Interviewer: This site on endoribonuclease YbeY, from Bacillota, mixes greasy side chains with acidic ones. How does a minibinder cover the first kind without leaving the second short of water or polar partners?

The target sequence is: MELYINNEQTKFDAAGLEALVNQVVETGLGVLQISGPVEVSVTFVDNDTIRDLNRDYRGIDEATDVLSFALEEGEEFFQPEGAPRVLGDIVISLERAYEQSAEYNHSFEREVGYLTAHGLLHLLGYDHETDQEKQEMRVLEERIMAELNLTRD

The starting binder is: SFLLQSSNLWVRLIMLDLLYDLYQFRREYPDPHGLLEKFEEAAARMRRKVEERAAGLSEELREQARRLAEEILEEAERQVRRLQEEAEAQ

Predicted structure:
Amino acid sequence: MELYINNEQTKFDAAGLEALVNQVVETGLGVLQISGPVEVSVTFVDNDTIRDLNRDYRGIDEATDVLSFALEEGEEFFQPEGAPRVLGDIVISLERAYEQSAEYNHSFEREVGYLTAHGLLHLLGYDHETDQEKQEMRVLEERIMAELNLTRD
Amino acid sequence: SFLLQSSNLWVRLIMLDLLYDLYQFRREYPDPHGLLEKFEEAAARMRRKVEERAAGLSEELREQARRLAEEILEEAERQVRRLQEEAEAQ
Repeated sequence: MELYINNEQTKFDAAGLEALVNQVVETGLGVLQISGPVEVSVTFVDNDTIRDLNRDYRGIDEATDVLSFALEEGEEFFQPEGAPRVLGDIVISLERAYEQSAEYNHSFEREVGYLTAHGLLHLLGYDHETDQEKQEMRVLEERIMAELNLTRD
Repeated sequence: SFLLQSSNLWVRLIMLDLLYDLYQFRREYPDPHGLLEKFEEAAARMRRKVEERAAGLSEELREQARRLAEEILEEAERQVRRLQEEAEAQ
């Protein structure tokens, strides 16, 4: 597993979040039984930045908590056999995560961990458009969080 | 991957968009005969799109986006040329 973590915001202390994100991604790949070399990027931003991304790439001019930009299908054309699976980018607003942690009455770290798991599932093609899809994602997210002792309230 | 090793998010997203456009090109034109000519037209559009998406970035980041896009398109062109040559040899 190759994990690239980038901090593109200055409002919140990201100390310790790199280790957390690494644990969540590693655990999530294990729960999903994903084997072989994998590359993924996680980027921390603020609400203004994720709003711009949400508008530019999703047509929604609102801040959100996490966006996922899947690359796997695009990389297939230019990746030789045996190369790592490049999943793509997970973009998390630490500002939104902080707001949500207060709203949901759990730790900032637990919220960042949950958003990382949620974003990872999206990169792997999971969705939450139907009730069945929502339930499947929730089960997987809870398994990941439970293995890390980072339960969501 | 050269894409995920970039430290700049916006440059990576522009390159992601370019890679997705190349994937869609290959799906739209699965027949390798005459593929290079179609690729050259698509690549010109992709270059313009990269410039448009990079327009709000600093000069340094615009240069980085341009350089990476050319690397990706040059590799894609080599692959397209190889596919066409193999098909025409049959």

Designer: A ranked series of mutants lets us look, with each compared against the working design, the best up to that point. All structures and effects on binding here are computed predictions, not laboratory measurements.

Interviewer: What does I14T do, in the binder's first helix?

Designer: I14 only grazes the target's Y57, and predicted binding is essentially unchanged. Threonine grazes it too, while the binder's W10 gains contact with the target's D52. Position 14 probably buries too little surface to matter much.

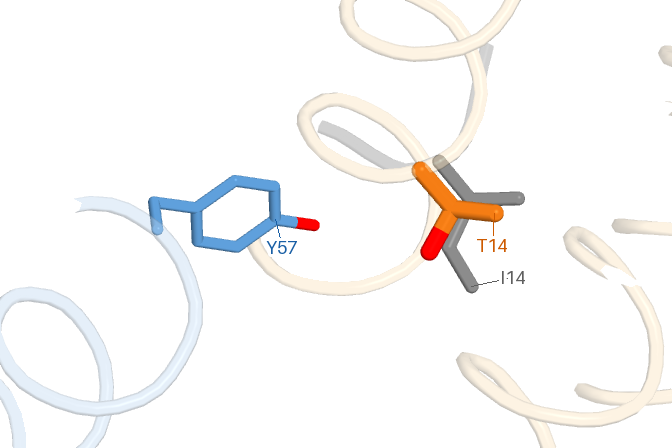
I14T beside the target's Y57, with the old side chain gray, the new one orange and target residues blue. Here and below, any dashes link polar atoms that lie close in one sampled model; some don't hold up in repeat predictions, and the text doesn't count them.

Interviewer: And E75W, in the third helix?

Designer: The binder's E75 lightly brushes the target's F78. The mutant performs about the same in silico. The tryptophan cannot be placed reliably, so its contacts offer no explanation.

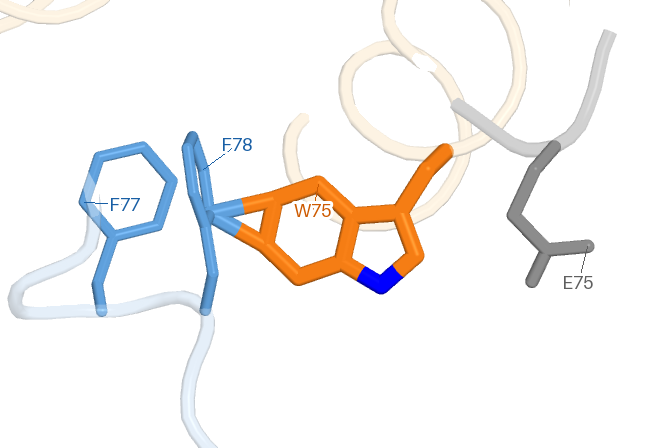
E75W near the target's F77 and F78.

Interviewer: What about Q84D, farther along that helix?

Designer: Q84 has no consistent contact with the target, and predicted binding stays level. Aspartate finds no partner either, presumably because the position lies outside the interface.

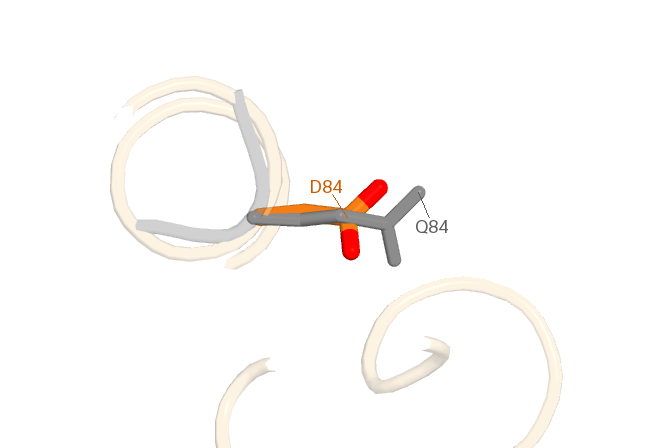
Q84D, with the old binder laid onto the new pose and no target residue close enough to draw.

Interviewer: Suppose L16F and A76Y come together?

Designer: L16, in the first helix, rests on the target's L71, and A76, in the third, on its F78. The pair is predicted to bind about as tightly as the working design. F16 reaches the target's F69, L71 and D89, while Y76 lies against its F77. Both positions seem to have room for a ring, with no net benefit together.

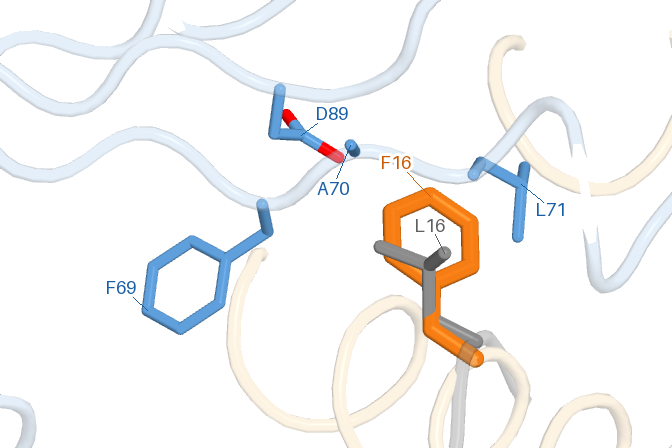
L16F among the target's F69, A70, L71 and D89.

Interviewer: How does the binder take Q79R?

Designer: Its Q79, in the third helix, lies against the target's F78. Predicted binding is about unchanged. Arginine leans on the target's F77 and hydrogen-bonds to that residue's backbone, which may simply trade one useful contact for another.

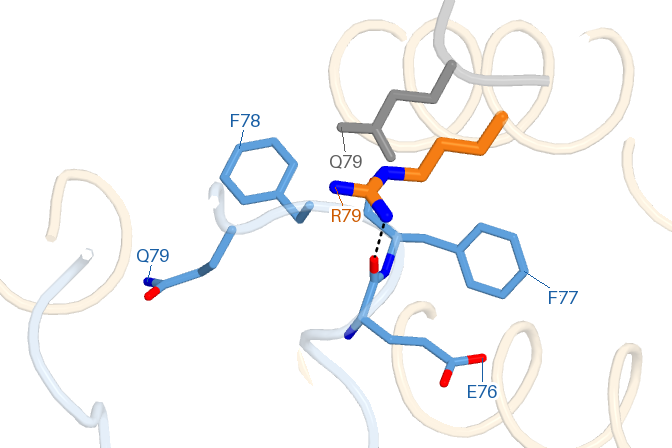
The binder's Q79R near the target's E76, F77, F78 and Q79.

Interviewer: What happens with L9T, early in the first helix?

Designer: L9 sits on T43 and V91 in the target's strands. The mutant roughly matches the working design in silico. Threonine touches the target's L53 and makes backbone and side-chain hydrogen bonds with its E8. Other contacts shift too: the binder's R12 gains a salt bridge to that E8, while its L4 leaves the target's V86. The polar gains may just offset lost hydrophobic packing.

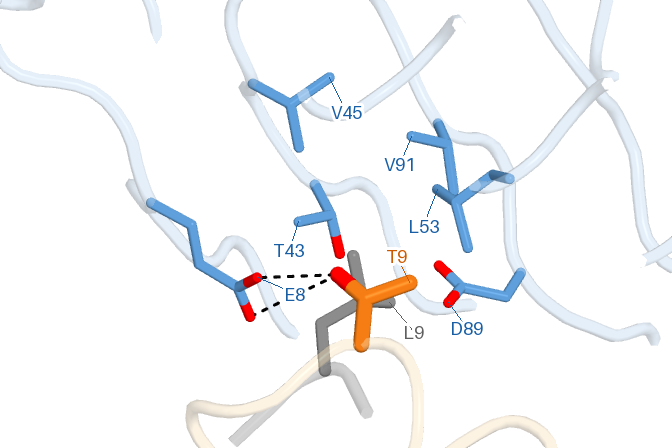
L9T with the target's E8, T43, L53 and V91.

Interviewer: And L13N, one turn along?

Designer: L13 nestles against the target's Y57 and F69. This mutant is predicted to bind more weakly. The asparagine has no dependable modelled position, but a polar amide is probably a poor substitute for leucine against two aromatic rings, since burying it sacrifices hydrogen bonds to water.

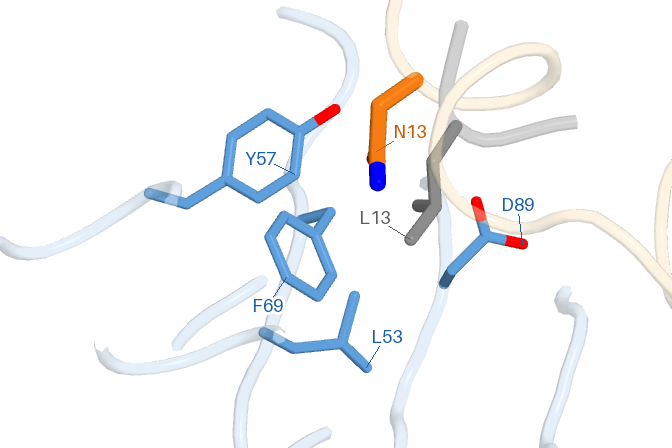
L13N near the target's L53, Y57, F69 and D89.

Interviewer: What does L16F do by itself?

Designer: It again replaces the leucine resting on the target's L71, and predicted binding hardly moves. The ring spreads over the target's F69, L71, G88 and D89. Touching more residues need not help, and leucine apparently covers enough already.

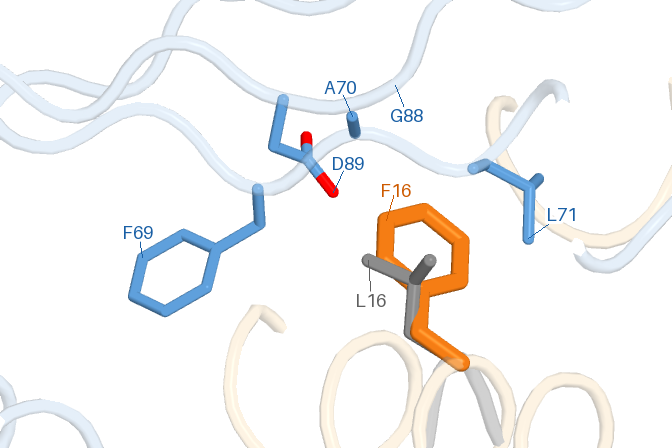
L16F with the target's F69, A70, L71, G88 and D89.

Interviewer: How about L19D, also in the first helix?

Designer: L19 contacts L71 and F78 in a target loop. The mutant underperforms in silico. Where the aspartate sits is uncertain, but a negative charge is likely to be costly beside hydrophobic side chains in an already acidic loop.

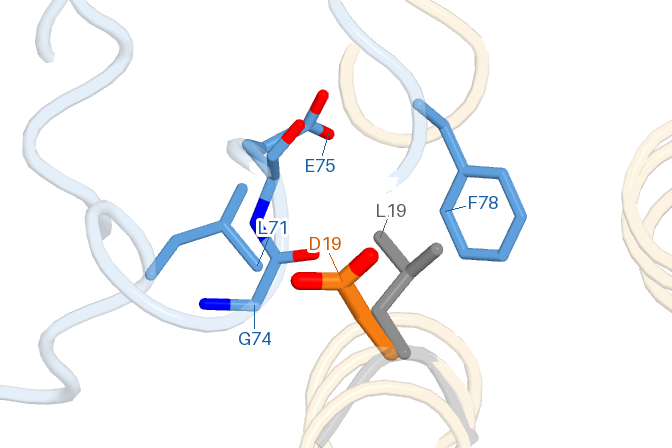
L19D laid onto the earlier design's pose, near the target's L71, G74, E75 and F78.

Interviewer: And L19T at the same spot?

Designer: Replacing that leucine, with its contacts to the target's L71 and F78, now leaves predicted binding about unchanged. Threonine keeps only the L71 contact. Taken with aspartate, this suggests that the position tolerates a smaller, neutral side chain more readily than a negative charge.

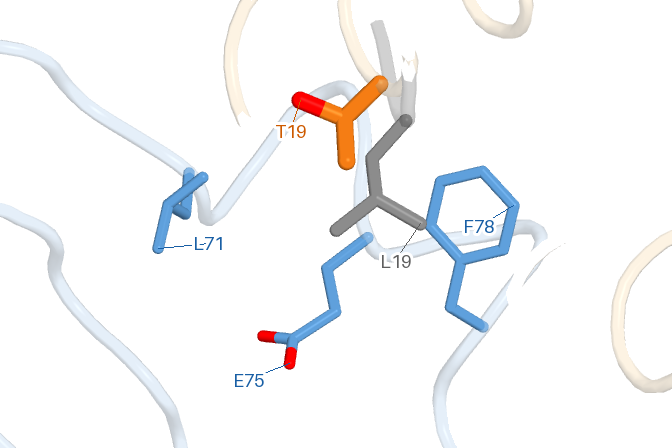
L19T near the target's L71, E75 and F78.

Interviewer: What comes of A76G?

Designer: The alanine's methyl group meets the target's F78. Without it, the binder is predicted to bind about as tightly. Glycine scarcely reaches the ring, so that small contact probably contributes little. The starting sequence remains the working design.

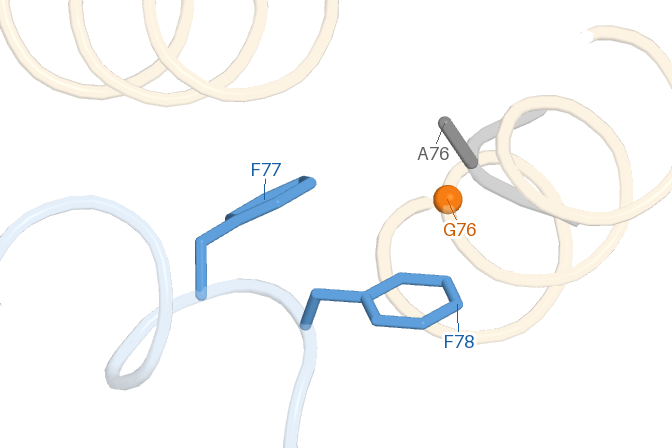
A76G beside the target's F77 and F78.

Interviewer: What about S7N, in the binder's opening loop?

Designer: S7 just skims the target's N6 and E8. Predicted binding is improved, and this mutant becomes the working design. Asparagine only skims the same pair, but the pose shifts. The binder's Y20 and Y23 now meet the target's E75, and the binder's own E75 meets the target's P80. The benefit may come from that repositioning, as the local contacts do not explain it.

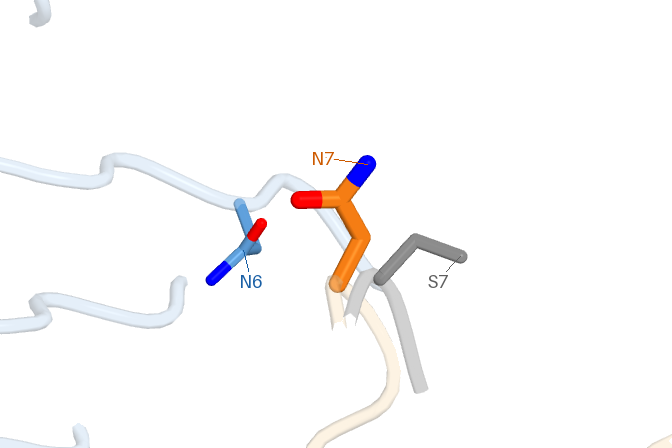
S7N beside the target's N6.

Interviewer: How does L9V fare on that background?

Designer: L9 now touches the target's T43, L53 and V91. The valine mutant outperforms it in silico and is carried forward. V9 contacts the target's E8, T43 and L53, with a backbone hydrogen bond to E8, and the binder's W10 settles against the target's D52, D56 and Y57. A compact, nonpolar side chain may let the helix seat better. Threonine has a similar shape yet brings no gain, perhaps because of its hydroxyl, though that mutant also lacks S7N.

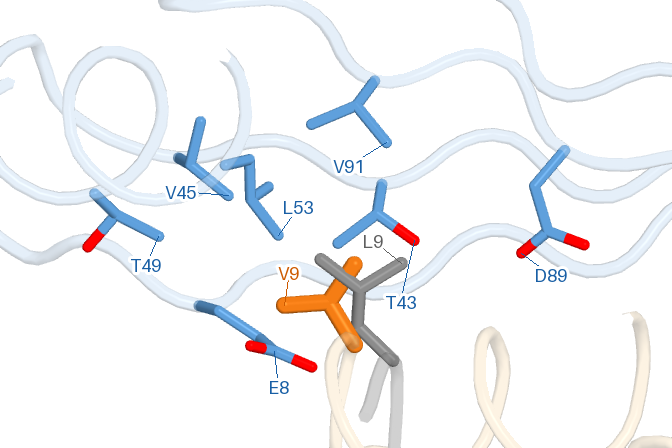
L9V among the target's E8, T43, L53 and V91.

Interviewer: What if S1R is paired with L13F?

Designer: S1, at the binder's tip, brushes the target's E2, Y4 and E39, while L13 lies against its Y57, F69 and D89. Predicted binding is effectively unchanged, so neither mutation is kept. R1 forms a salt bridge with the target's E2, and F13 adds the target's L53, L67 and V91 to its neighbours. These extra contacts do not account for the level result, and opposing effects could be hidden in the pair.

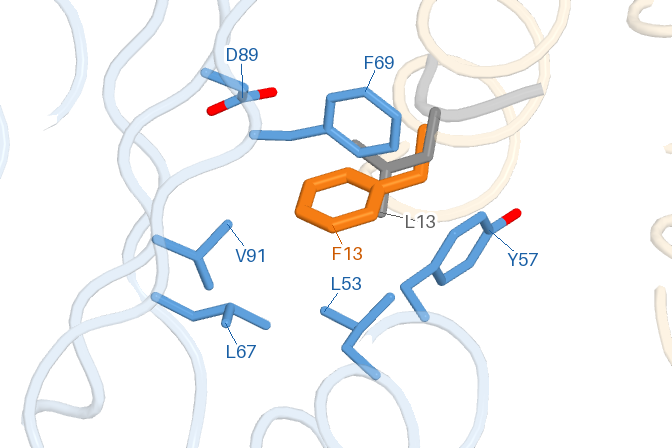
L13F among the target's L53, Y57, L67, F69, D89 and V91.

Interviewer: And I72R, in the third helix?

Designer: I72 makes no lasting contact with the target. The mutant is predicted to bind more tightly and becomes the working design. Arginine hydrogen-bonds to the target's F78 backbone and to the target's Q79, so its length and polar tip probably reach partners that isoleucine cannot. The binder's opening loop also rearranges, with its F2 gaining a backbone hydrogen bond to the target's E39, while its W10 loses the target's Y57.

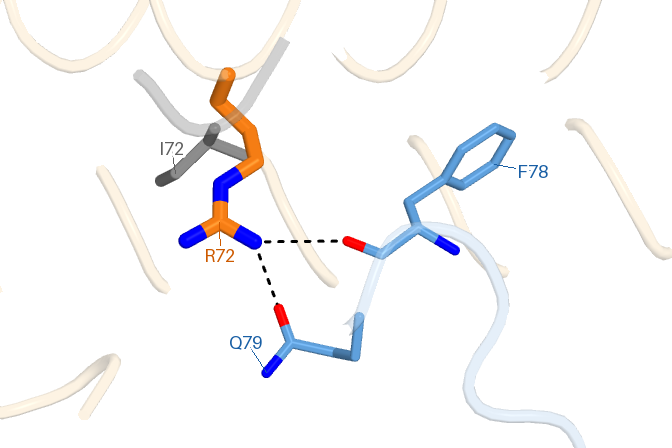
I72R beside the target's F78 and Q79.

Interviewer: What do D17E and Y20H do together in the first helix?

Designer: D17 has no regular partner on the target, and Y20 leans on the target's L71. Predicted binding is improved, and both mutations are retained. E17 barely reaches the target's Y57, and H20 only grazes its L71. The binder's W10 regains Y57, and its Y23 exchanges the target's E76 for G74. These modest changes give no clear reason, and neither mutation can be credited alone.

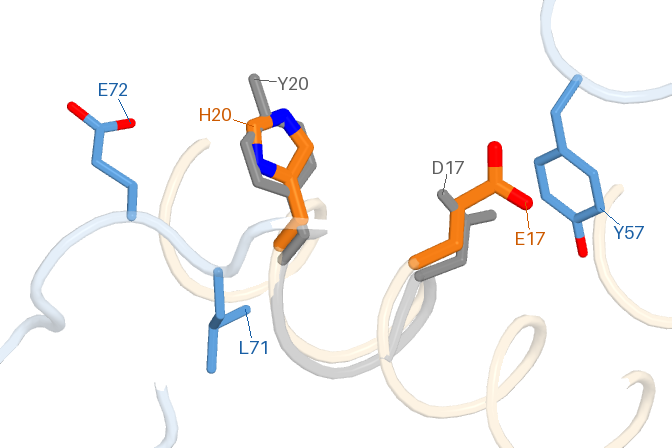
Y20H and D17E near the target's Y57, L71 and E72.

Interviewer: How about L4A, in the opening loop?

Designer: L4 rests against Y4 on a target strand. The mutant outperforms the working design in silico and replaces it. Alanine keeps that contact, while the binder's W10 and Y23 lose the target's Y57 and G74, respectively. A smaller side chain may fit more easily beside the strand, but the contacts alone do not explain the gain.

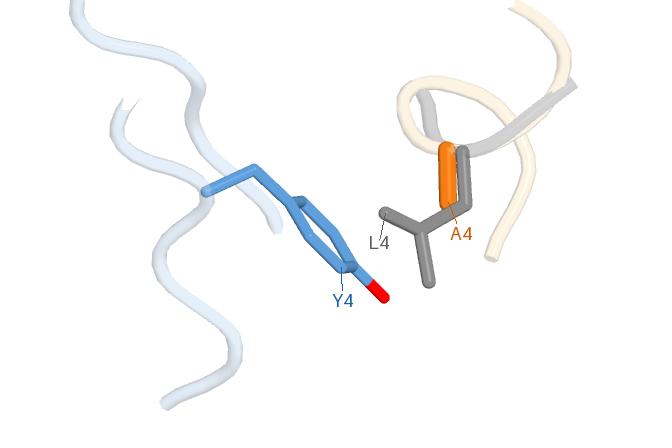
L4A beside the target's Y4.

Interviewer: And N8Y combined with Q79W?

Designer: N8, in the opening loop, lightly touches the target's E8. The binder's Q79 lies against the target's F77 and F78 and hydrogen-bonds to the F77 backbone. Predicted binding is greatly reduced, and the pair is dropped. Y8 makes a backbone hydrogen bond with the target's E8, while W79 bonds to the target's F78 backbone and contacts its F78, Q79 and P80. Meanwhile, the binder's F2 loses the target's E39 and V86, and its L3 loses the target's Y4. The added bulk may dislodge the opening loop, though either mutation, or both, could be responsible.

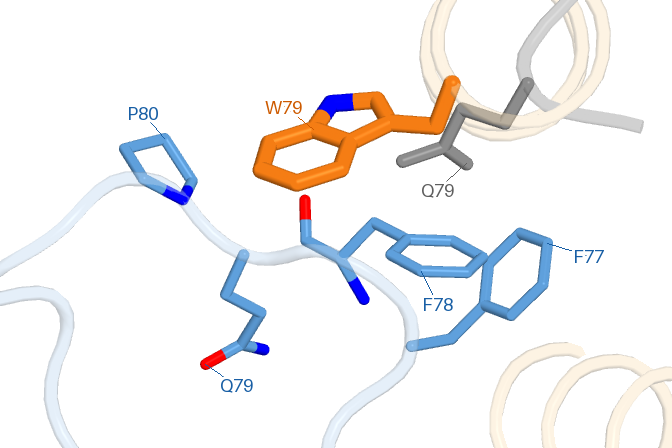
The binder's Q79W with the target's F77, F78, Q79 and P80.

Interviewer: Which design ranks highest overall?

Designer: The one carrying L4A, S7N, L9V, D17E, Y20H and I72R. It far outperforms the start in silico, and its interface is predicted with confidence.

Its sequence is: SFLAQSNNVWVRLIMLELLHDLYQFRREYPDPHGLLEKFEEAAARMRRKVEERAAGLSEELREQARRLAEERLEEAERQVRRLQEEAEAQ

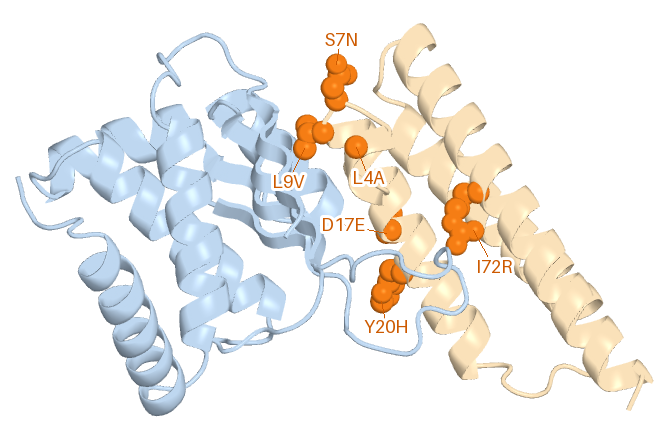
The whole final complex, with the target pale blue, the binder pale orange and side chains that differ from the start as orange spheres.

Interviewer: So what does this target want from a binder?

Designer: The predictions favor a hydrophobic face on the first helix. A compact V9 sits on the target's T43 and L53, W10 lies along its helix, L13 meets its Y57 and F69, and L16 and L19 cover its L71. The target's F77 and F78 are enclosed by binder residues from the first and third helices, including L22, Y23, Q79, V80 and L83.

Around that face, the favored design supplies polar partners. Its R12 pairs with the target's E8 and D89, its R27 with the target's E72, and its R72 and Q79 bond to the target's loop backbone. In the opening loop, F2 and L3 make backbone hydrogen bonds with the target's E39. The predictions also prefer alanine at binder position 4, asparagine at 7, and E17 with H20 as a pair.

They disfavor a polar amide at 13, a negative charge at 19, and large aromatics at 8 and 79 together. Extra bulk that merely adds contacts, as at 16, brings no predicted gain.